Student: The target is a DUF2007 domain-containing protein from Bacteroidota, possibly just one domain of it, and the binder is a nanobody.

Target sequence: MKENWIKIYSSQDLVKVKIAEDVLKQNGIESHILNKPDSMLPMLGEAELYTLPEKAEAARKVLQENDMLD

Starting nanobody: QVKLEESGGGSVQAGGSLRLSCAASGHISIRLTMGWFRQVPGKEREGVARINSVFDRTWYADSVRDRFTISQDNAKNTVYLQMNSLKLEDTAIYYCTLRTLSVYGPDGLYDVWGQGTQVTVSS

Folding the sequences together gives this model.
């Protein structure tokens, strides 16, 4: 399942990624966080948000409507 | 429960300016978006401007872009709408809105609305 998932959002601020995941959940869209800390420069670490390919357009629309993207 | 207090509405001549304020009070879990909708009686409400302080994003309707500016004072849980170069078509009831996310419940994402404030632009 997660092997075919695609990244729809990322941020160095894990709180933002967790909020985006919760907003998708409230809209019935499944997602998963992959946290990638940077071992030498912690401030450069990233959390990434993934969803199913067939849900990606809907997920981006939900995030955009909640002013979480461009 | 969350309450929104609106102020700053009133009457102004075309070309003039007004500044709306909206202060949020009560228990707010995560404040995502605050902003403004407006409604001309007999028409659907339309979004005017909003700000998402967590994601540092602002949004403006095309009809108000470059004339209106939304800003915030996070210490006061308050947003402001500076309305410049007002036109007759800006006459409407302006409603403050807040979208909040609770991380602990089945109703995690919901909207709060103010009672509305009248803005009237005359020639």
């Amino acid at each position: 399942m997660k092997e075919n998932w695609i990244k729809i959002y990322s941020s160095q601020d894990l709180v933002k990624v967790k909020i985006a995941e919760d907003v998708l959940k409230q809209n019935g869209i499944e997602s998963h966080i992959l946290n990638k800390p940077d071992s030498m420069l912690p401030m450069l670490g990233e959390a990434e948000l993934y969803t199913l390919p067939e849900k990606a357009e809907a997920a981006r629309k939900v995030l955009q409507e909640n002013d979480m993207l461009d | 429960q969350v309450k929104l207090e609106e102020s700053g509405g009133g009457s102004v001549q075309a070309g003039g300016s007004l500044r709306l304020s909206c202060a949020a009070s009560g228990h707010i879990s995560i404040r995502l978006t605050m902003g403004w909708f407006r409604q001309v009686p007999g028409k659907e409400r339309e979004g005017v401007a909003r700000i998402n302080s967590v994601f540092d994003r602002t949004w403006y309707a095309d009809s108000v872009r470059d004339r209106f500016t939304i800003s915030q004072d996070n210490a006061k849980n308050t947003v402001y709408l500076q309305m410049n170069s007002l036109k007759l078509e800006d006459t409407a009831i302006y409603y403050c809105t807040l979208r909040t996310l609770s991380v602990y419940g089945p109703d995690g994402l919901y909207d709060v609305w103010g009672q509305g404030t009248q803005v009237t632009v005359s020639s």

Where is the site?

Tutor: It takes in the target's helical residues Lys16, Ile19, Asp22, Val23, Gln26, Asn27, Glu65 and Asn66, Tyr9 on a strand, and the tail from Asp67 to Asp70. Numbering runs sequentially along each chain, without an antibody scheme. Every structure and every change in binding here comes from computation, not measurement. Each variant is compared with the incumbent, the best design so far.

Student: What do D56Q in CDR2 and R99N and G108R in CDR3 do to the starting nanobody?

Tutor: The variant comes out behind in the prediction. Two charges go and a new one appears, but neither design has a reliable pose, so contacts cannot explain it.

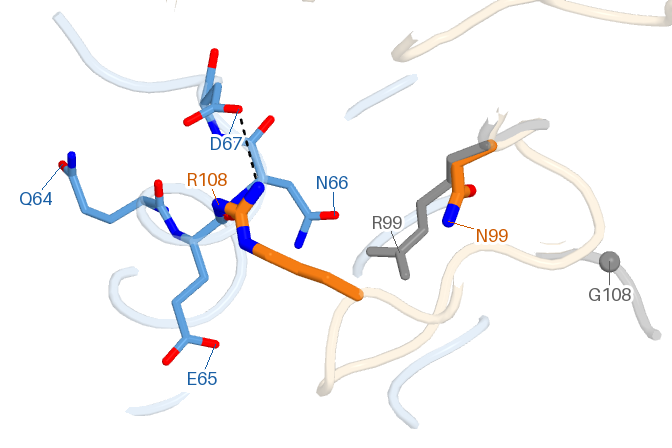
G108R and R99N near target Glu65, Asn66 and Asp67, with the old binder overlaid on the new pose; old side chains are gray, new ones orange and target residues blue. Each close-up shows one of several predicted models, with close polar atoms joined by dashes; a bond that most other predictions lack is treated as absent in the text.

Student: And N52Y in CDR2 with P106S in CDR3?

Tutor: Predicted affinity decreases. One side chain grows and a rigid proline goes, but the placement remains too uncertain to say which matters.

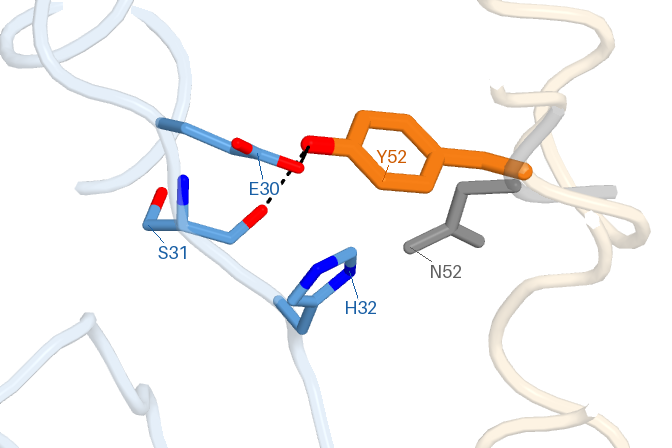
N52Y near target Glu30, Ser31 and His32, with the old binder overlaid on the new pose.

Student: What about T33I, R57Y and R99W, one in each CDR?

Tutor: This also comes out behind in the prediction. Aromatic rings replace two arginines, again with no trustworthy pose to interpret.

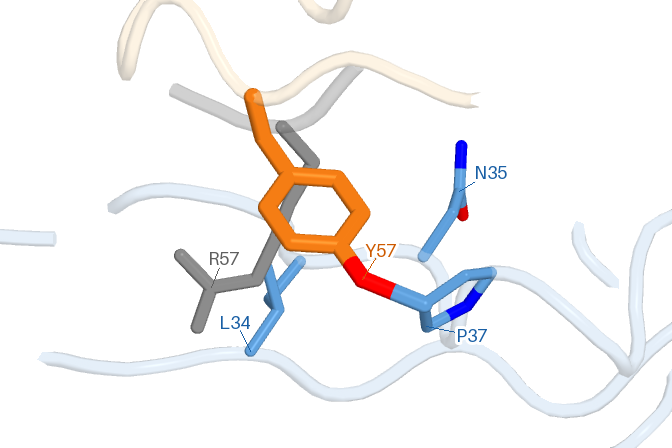
R57Y near target Leu34, Asn35 and Pro37, with the old binder overlaid on the new pose.

Student: How about V54I in CDR2 with S102D and V103P in CDR3?

Tutor: Predicted affinity increases greatly, and this becomes the incumbent. A credible pose emerges, with Ile54 against target Ile19 and Pro103 against target Asp22, while Asp102 finds no lasting partner. Isoleucine's extra carbon may fill space beside the helix, and proline may stiffen CDR3, but the three mutations arrive together and cannot be credited separately.

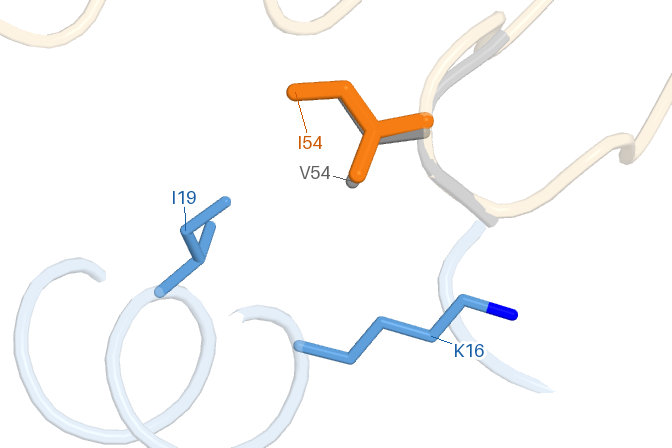
V54I with target Lys16 and Ile19.

Student: With those carried forward, what do N52H, I54F and L101K do?

Tutor: The modelled interface deteriorates sharply. In the incumbent, Asn52 hydrogen-bonds to the backbone of target Asn66 and Asp67, Ile54 meets target Ile19, and Leu101 lies against target Asp22. The variant has no dependable pose. Rings may be too bulky at the two CDR2 positions, and any attraction between lysine and Asp22 does not appear to compensate.

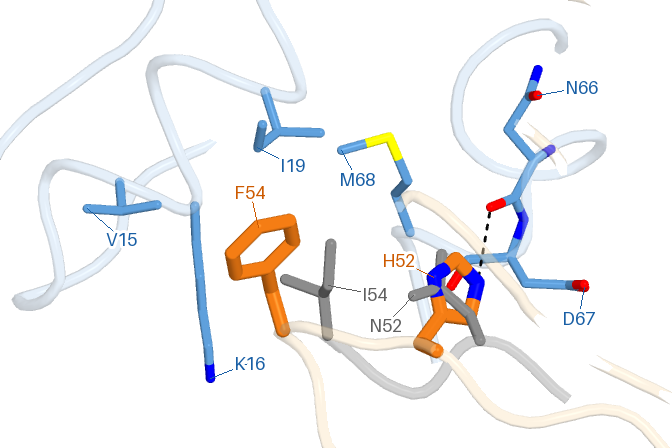
N52H and I54F with target Lys16, Ile19, Asn66 and Asp67.

Student: What happens with F55E and R57E in CDR2?

Tutor: The variant falls far behind in the prediction, with no clear placement. Phe55 normally nestles among target Tyr9, Lys16, Ile19 and Met68, and Arg57 forms a salt bridge with target Asp70. Glutamates would put charge into a largely hydrophobic patch and set acid against acid at the tail.

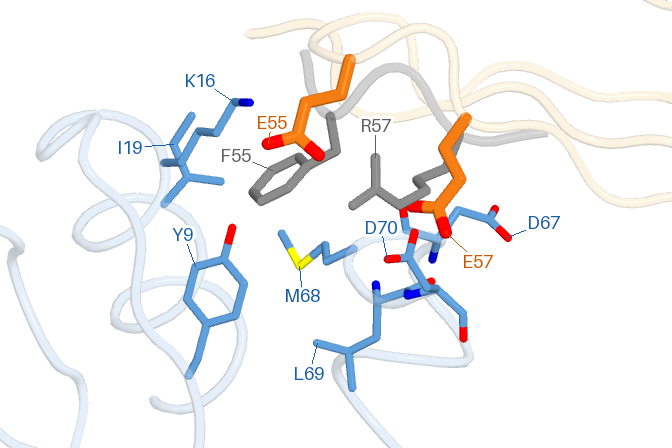
F55E and R57E overlaid on the earlier pose, with target Tyr9, Ile19, Met68 and Asp70.

Student: And I54E, L101I and G108V?

Tutor: Predicted affinity decreases steeply, and the pose becomes uncertain. A carboxylate is a poor partner for target Ile19. Branching near the backbone might also disturb Leu101's fit against target Asp22, or crowd the spot where Gly108 grazes target Gln26.

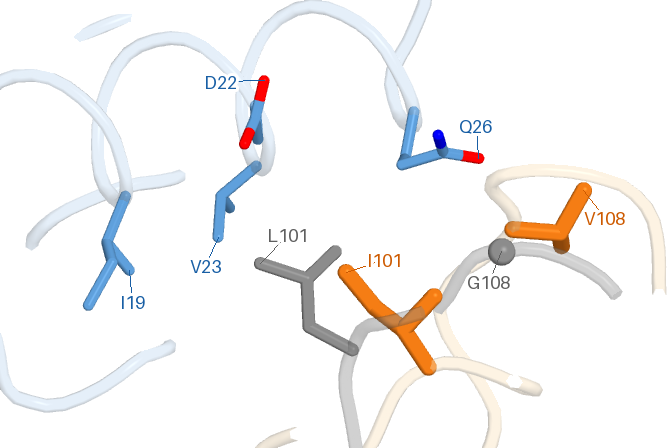
L101I and G108V overlaid on the earlier pose, with target Asp22, Val23 and Gln26.

Student: What about T58I in CDR2 and D107N in CDR3?

Tutor: The modelled interface improves, and both mutations join the incumbent. Neither position touches the target consistently, before or after. However, neighbouring Arg57 now also lies along target Met68 and Leu69. The effect may be indirect, through loop shape or through one less negative charge near an acidic site.

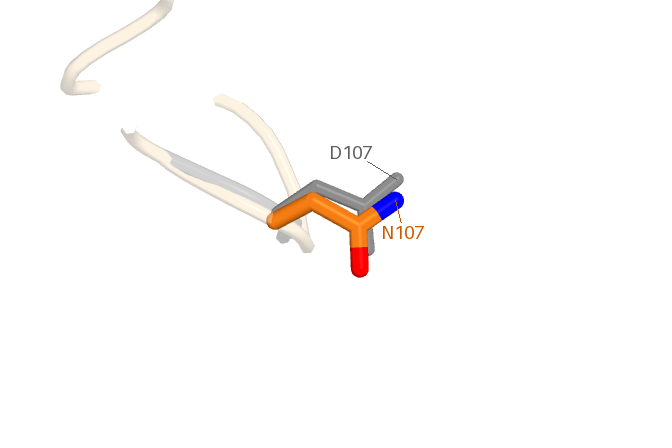
D107N, with no target residue close enough to be drawn.

Student: How does the nanobody fare with L32S, R50Q and G108P?

Tutor: It comes out far behind in the prediction and loses its defined pose. Arg50 in CDR2 has a salt bridge to target Asp67, which neutral glutamine cannot reproduce. Serine may also give up Leu32's light contact with target Ile19, Val23 and Asn66, while proline would constrain the backbone beside target Gln26.

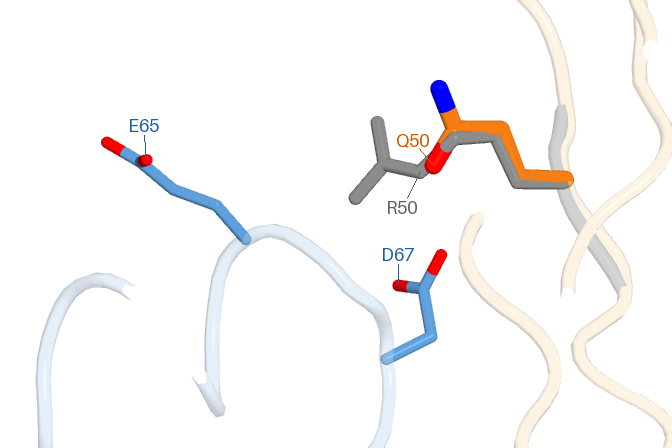
R50Q overlaid on the earlier pose, with target Glu65 and Asp67.

Student: And with D56W, R57H and L109N?

Tutor: There is a large decrease in predicted affinity, and no reliable pose. Arg57 runs along the target's tail to pair with Asp70, whereas histidine is shorter and mostly neutral. The variant also adds bulk where Asp56 brushes target Lys16, and replaces the leucine resting on target Gln26, so several causes are plausible.

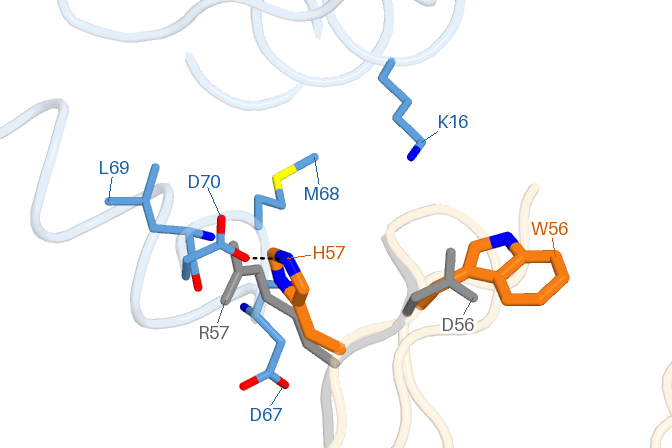
R57H and D56W with target Lys16 and the tail from Asp67 to Asp70.

Student: T33S and I54V each remove just one carbon. What follows?

Tutor: The modelled interface deteriorates markedly. Where Ile54 sits firmly against target Ile19, valine only skims that residue and Lys16. Ser33 keeps a faint contact with target Asp67 but loses threonine's touch on Asn66, and binder Asn52 loses its hydrogen bond to the Asp67 backbone. This suggests a snug fit with little tolerance for trimming, though either mutation could be responsible.

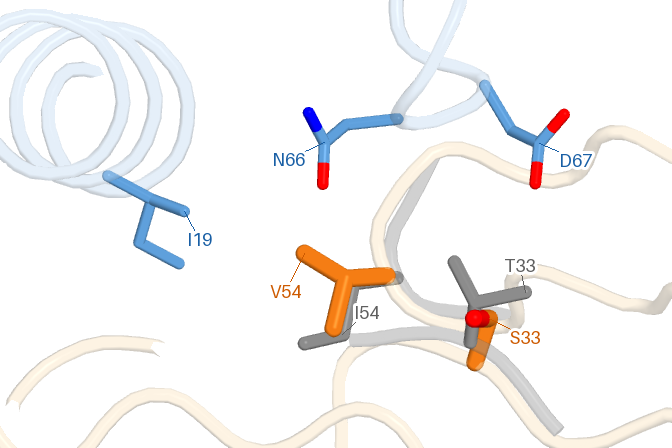
I54V and T33S with target Ile19, Asn66 and Asp67.

Student: What do F55Y, L101K and L109D do?

Tutor: They leave the variant well behind in the prediction, with its placement unresolved. Tyrosine adds a hydroxyl that may not suit Phe55's patch around target Ile19 and Met68. Meanwhile, the leucines against target Asp22 and Gln26 both become charged, perhaps at the cost of their packing.

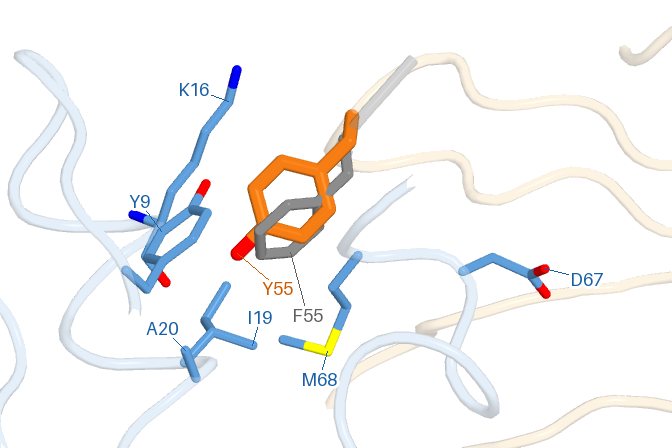
F55Y overlaid on the earlier pose, with target Tyr9, Lys16, Ile19 and Met68.

Student: What about T33R in CDR1 with L109F in CDR3?

Tutor: Predicted affinity decreases substantially. Yet Arg33 turns threonine's light touch into a salt bridge with target Asp67 and a hydrogen bond to the Glu65 backbone. Phe109 meets target Val23 instead of Gln26, and the backbone of binder Gly108 bonds to Gln26. Against that, Arg57 loses target Met68 and Leu101 loses target Asp22. The larger side chains may shift the existing fit, so attractive new contacts need not add up to a gain.

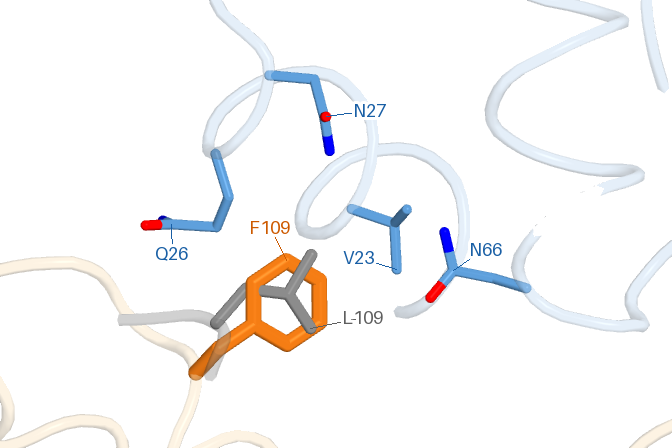
L109F with target Val23, Gln26, Asn27 and Asn66.

Student: And I54L, D56G and R99E?

Tutor: The variant drops far behind in the prediction, without a convincing pose. Arg99 hydrogen-bonds to target Asn66, and glutamate would reverse the charge near target Glu65 and Asp67. Leucine also changes the shape presented to target Ile19, and glycine may loosen CDR2 beside target Lys16.

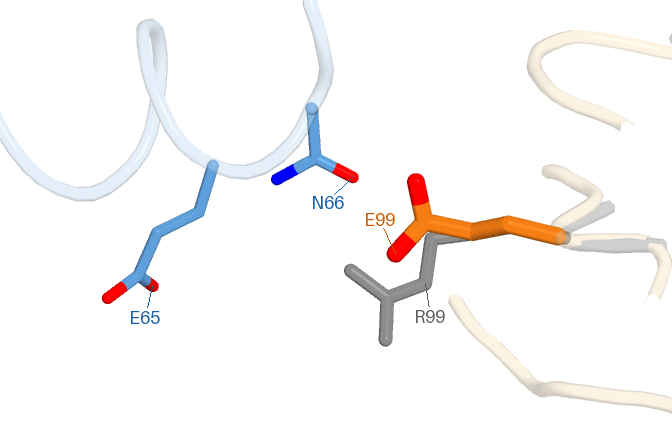
R99E overlaid on the earlier pose, with target Glu65 and Asn66.

Student: What is the result of R50K with R99L?

Tutor: The modelled interface deteriorates severely, and the pose is no longer clear. Leucine cannot make Arg99's hydrogen bond to target Asn66. Lysine keeps Arg50's charge but lacks its flat, forked tip for engaging target Asp67. Since both change together, this does not show whether lysine alone would serve.

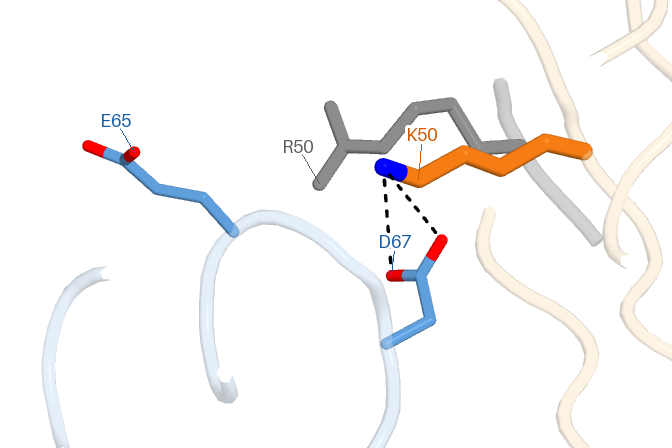
R50K with target Glu65 and Asp67.

Student: And R50Y with W59R?

Tutor: Predicted affinity again decreases greatly, with no firm placement. Tyrosine gives up the salt bridge to target Asp67, a residue that Trp59 touches only lightly. An arginine at 59 apparently cannot make up for the changes, suggesting that the position of the charge matters.

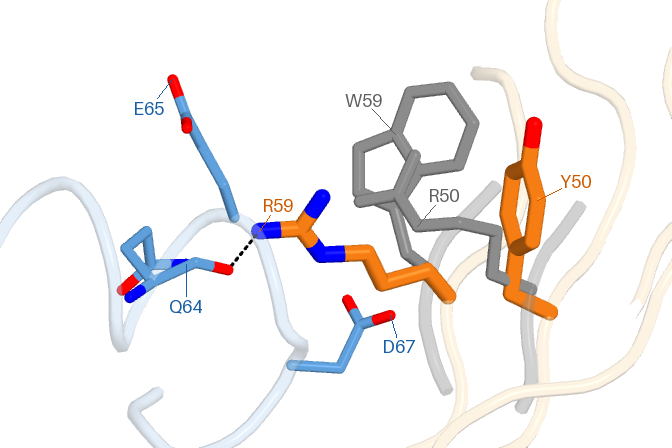
W59R and R50Y with target Gln64, Glu65 and Asp67.

Student: What do T100I, Y104S and G105I do to CDR3?

Tutor: The variant comes out ahead in the prediction and becomes the incumbent. None of the old residues has a persistent target contact, nor do Ile100 and Ser104. But the backbones of Ile105, Asn107 and Gly108 now hydrogen-bond to target Gln26, and Leu101 gains target Val23. The loop probably settles into a better shape against the helix, though no single mutation can claim that.

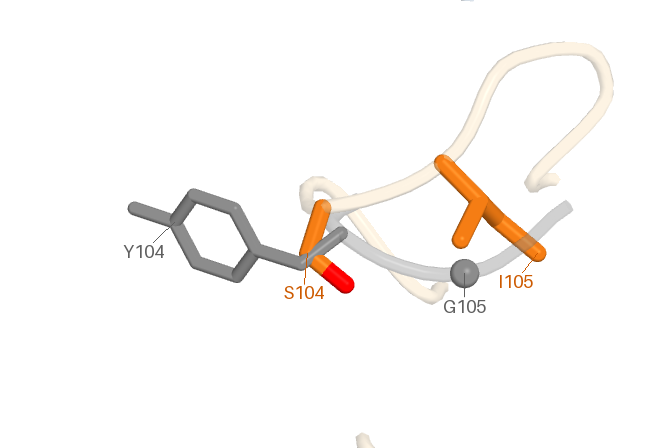
G105I and Y104S, with no target residue close enough to be drawn.

Student: What about S53T, F55L and I105G?

Tutor: The modelled interface deteriorates considerably. Leu55 keeps target Lys16 and Met68 but loses Tyr9 and Ile19, suggesting that it cannot span the patch as phenylalanine does. Gly105 retains the backbone bond to target Gln26, so that bond does not need isoleucine, although binder Asn107 loses its own. Position 53 stays out of steady contact.

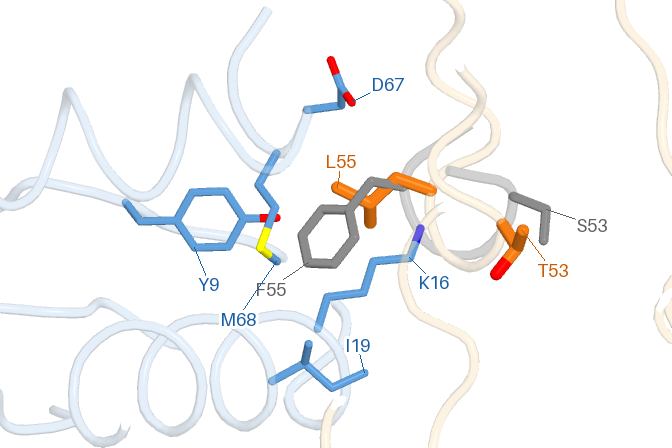
F55L and S53T with target Tyr9, Lys16, Ile19 and Met68.

Student: Which design is best overall?

Tutor: The one carrying V54I, T58I, T100I, S102D, V103P, Y104S, G105I and D107N. It comes out far ahead of the start in the prediction, with a confidently modelled interface.

Final nanobody: QVKLEESGGGSVQAGGSLRLSCAASGHISIRLTMGWFRQVPGKEREGVARINSIFDRIWYADSVRDRFTISQDNAKNTVYLQMNSLKLEDTAIYYCTLRILDPSIPNGLYDVWGQGTQVTVSS

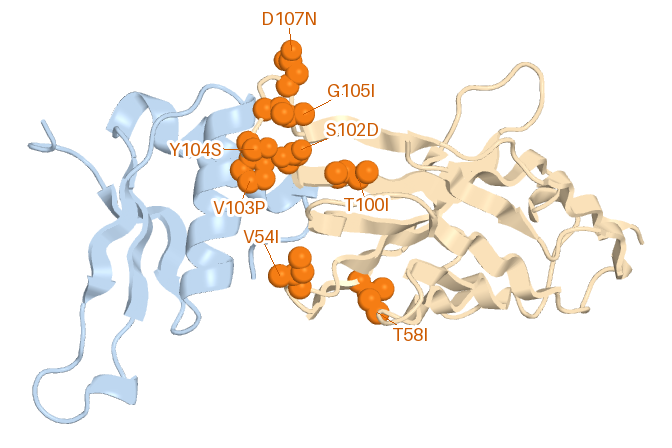
The whole final complex, with the target pale blue, the binder pale orange and side chains that differ from the start as orange spheres.

Student: So what does this target want from a binder?

Tutor: The predictions favor a closely fitted hydrophobic pair in CDR2: Ile54 against target Ile19, and Phe55 among target Tyr9, Lys16, Ile19 and Met68. At the acidic tail, they favor Arg50 paired with target Asp67 and Arg57 with target Asp70. Small, polar Asn52 bonds to the target backbone, while Arg99 and Leu32 meet target Asn66.

In CDR3, they favor Leu101 and Pro103 against target Asp22, with Leu101 also reaching Val23. Target Gln26 takes packing from Leu109 and backbone hydrogen bonds from binder positions 105, 107 and 108, the last kept as glycine.

They argue against resizing or charging the hydrophobic residues, replacing those arginines, or adding bulk at 33 and 109 just to gain contacts. Because the mutations come in groups, these preferences are inferences, best read as a pattern across the whole interface.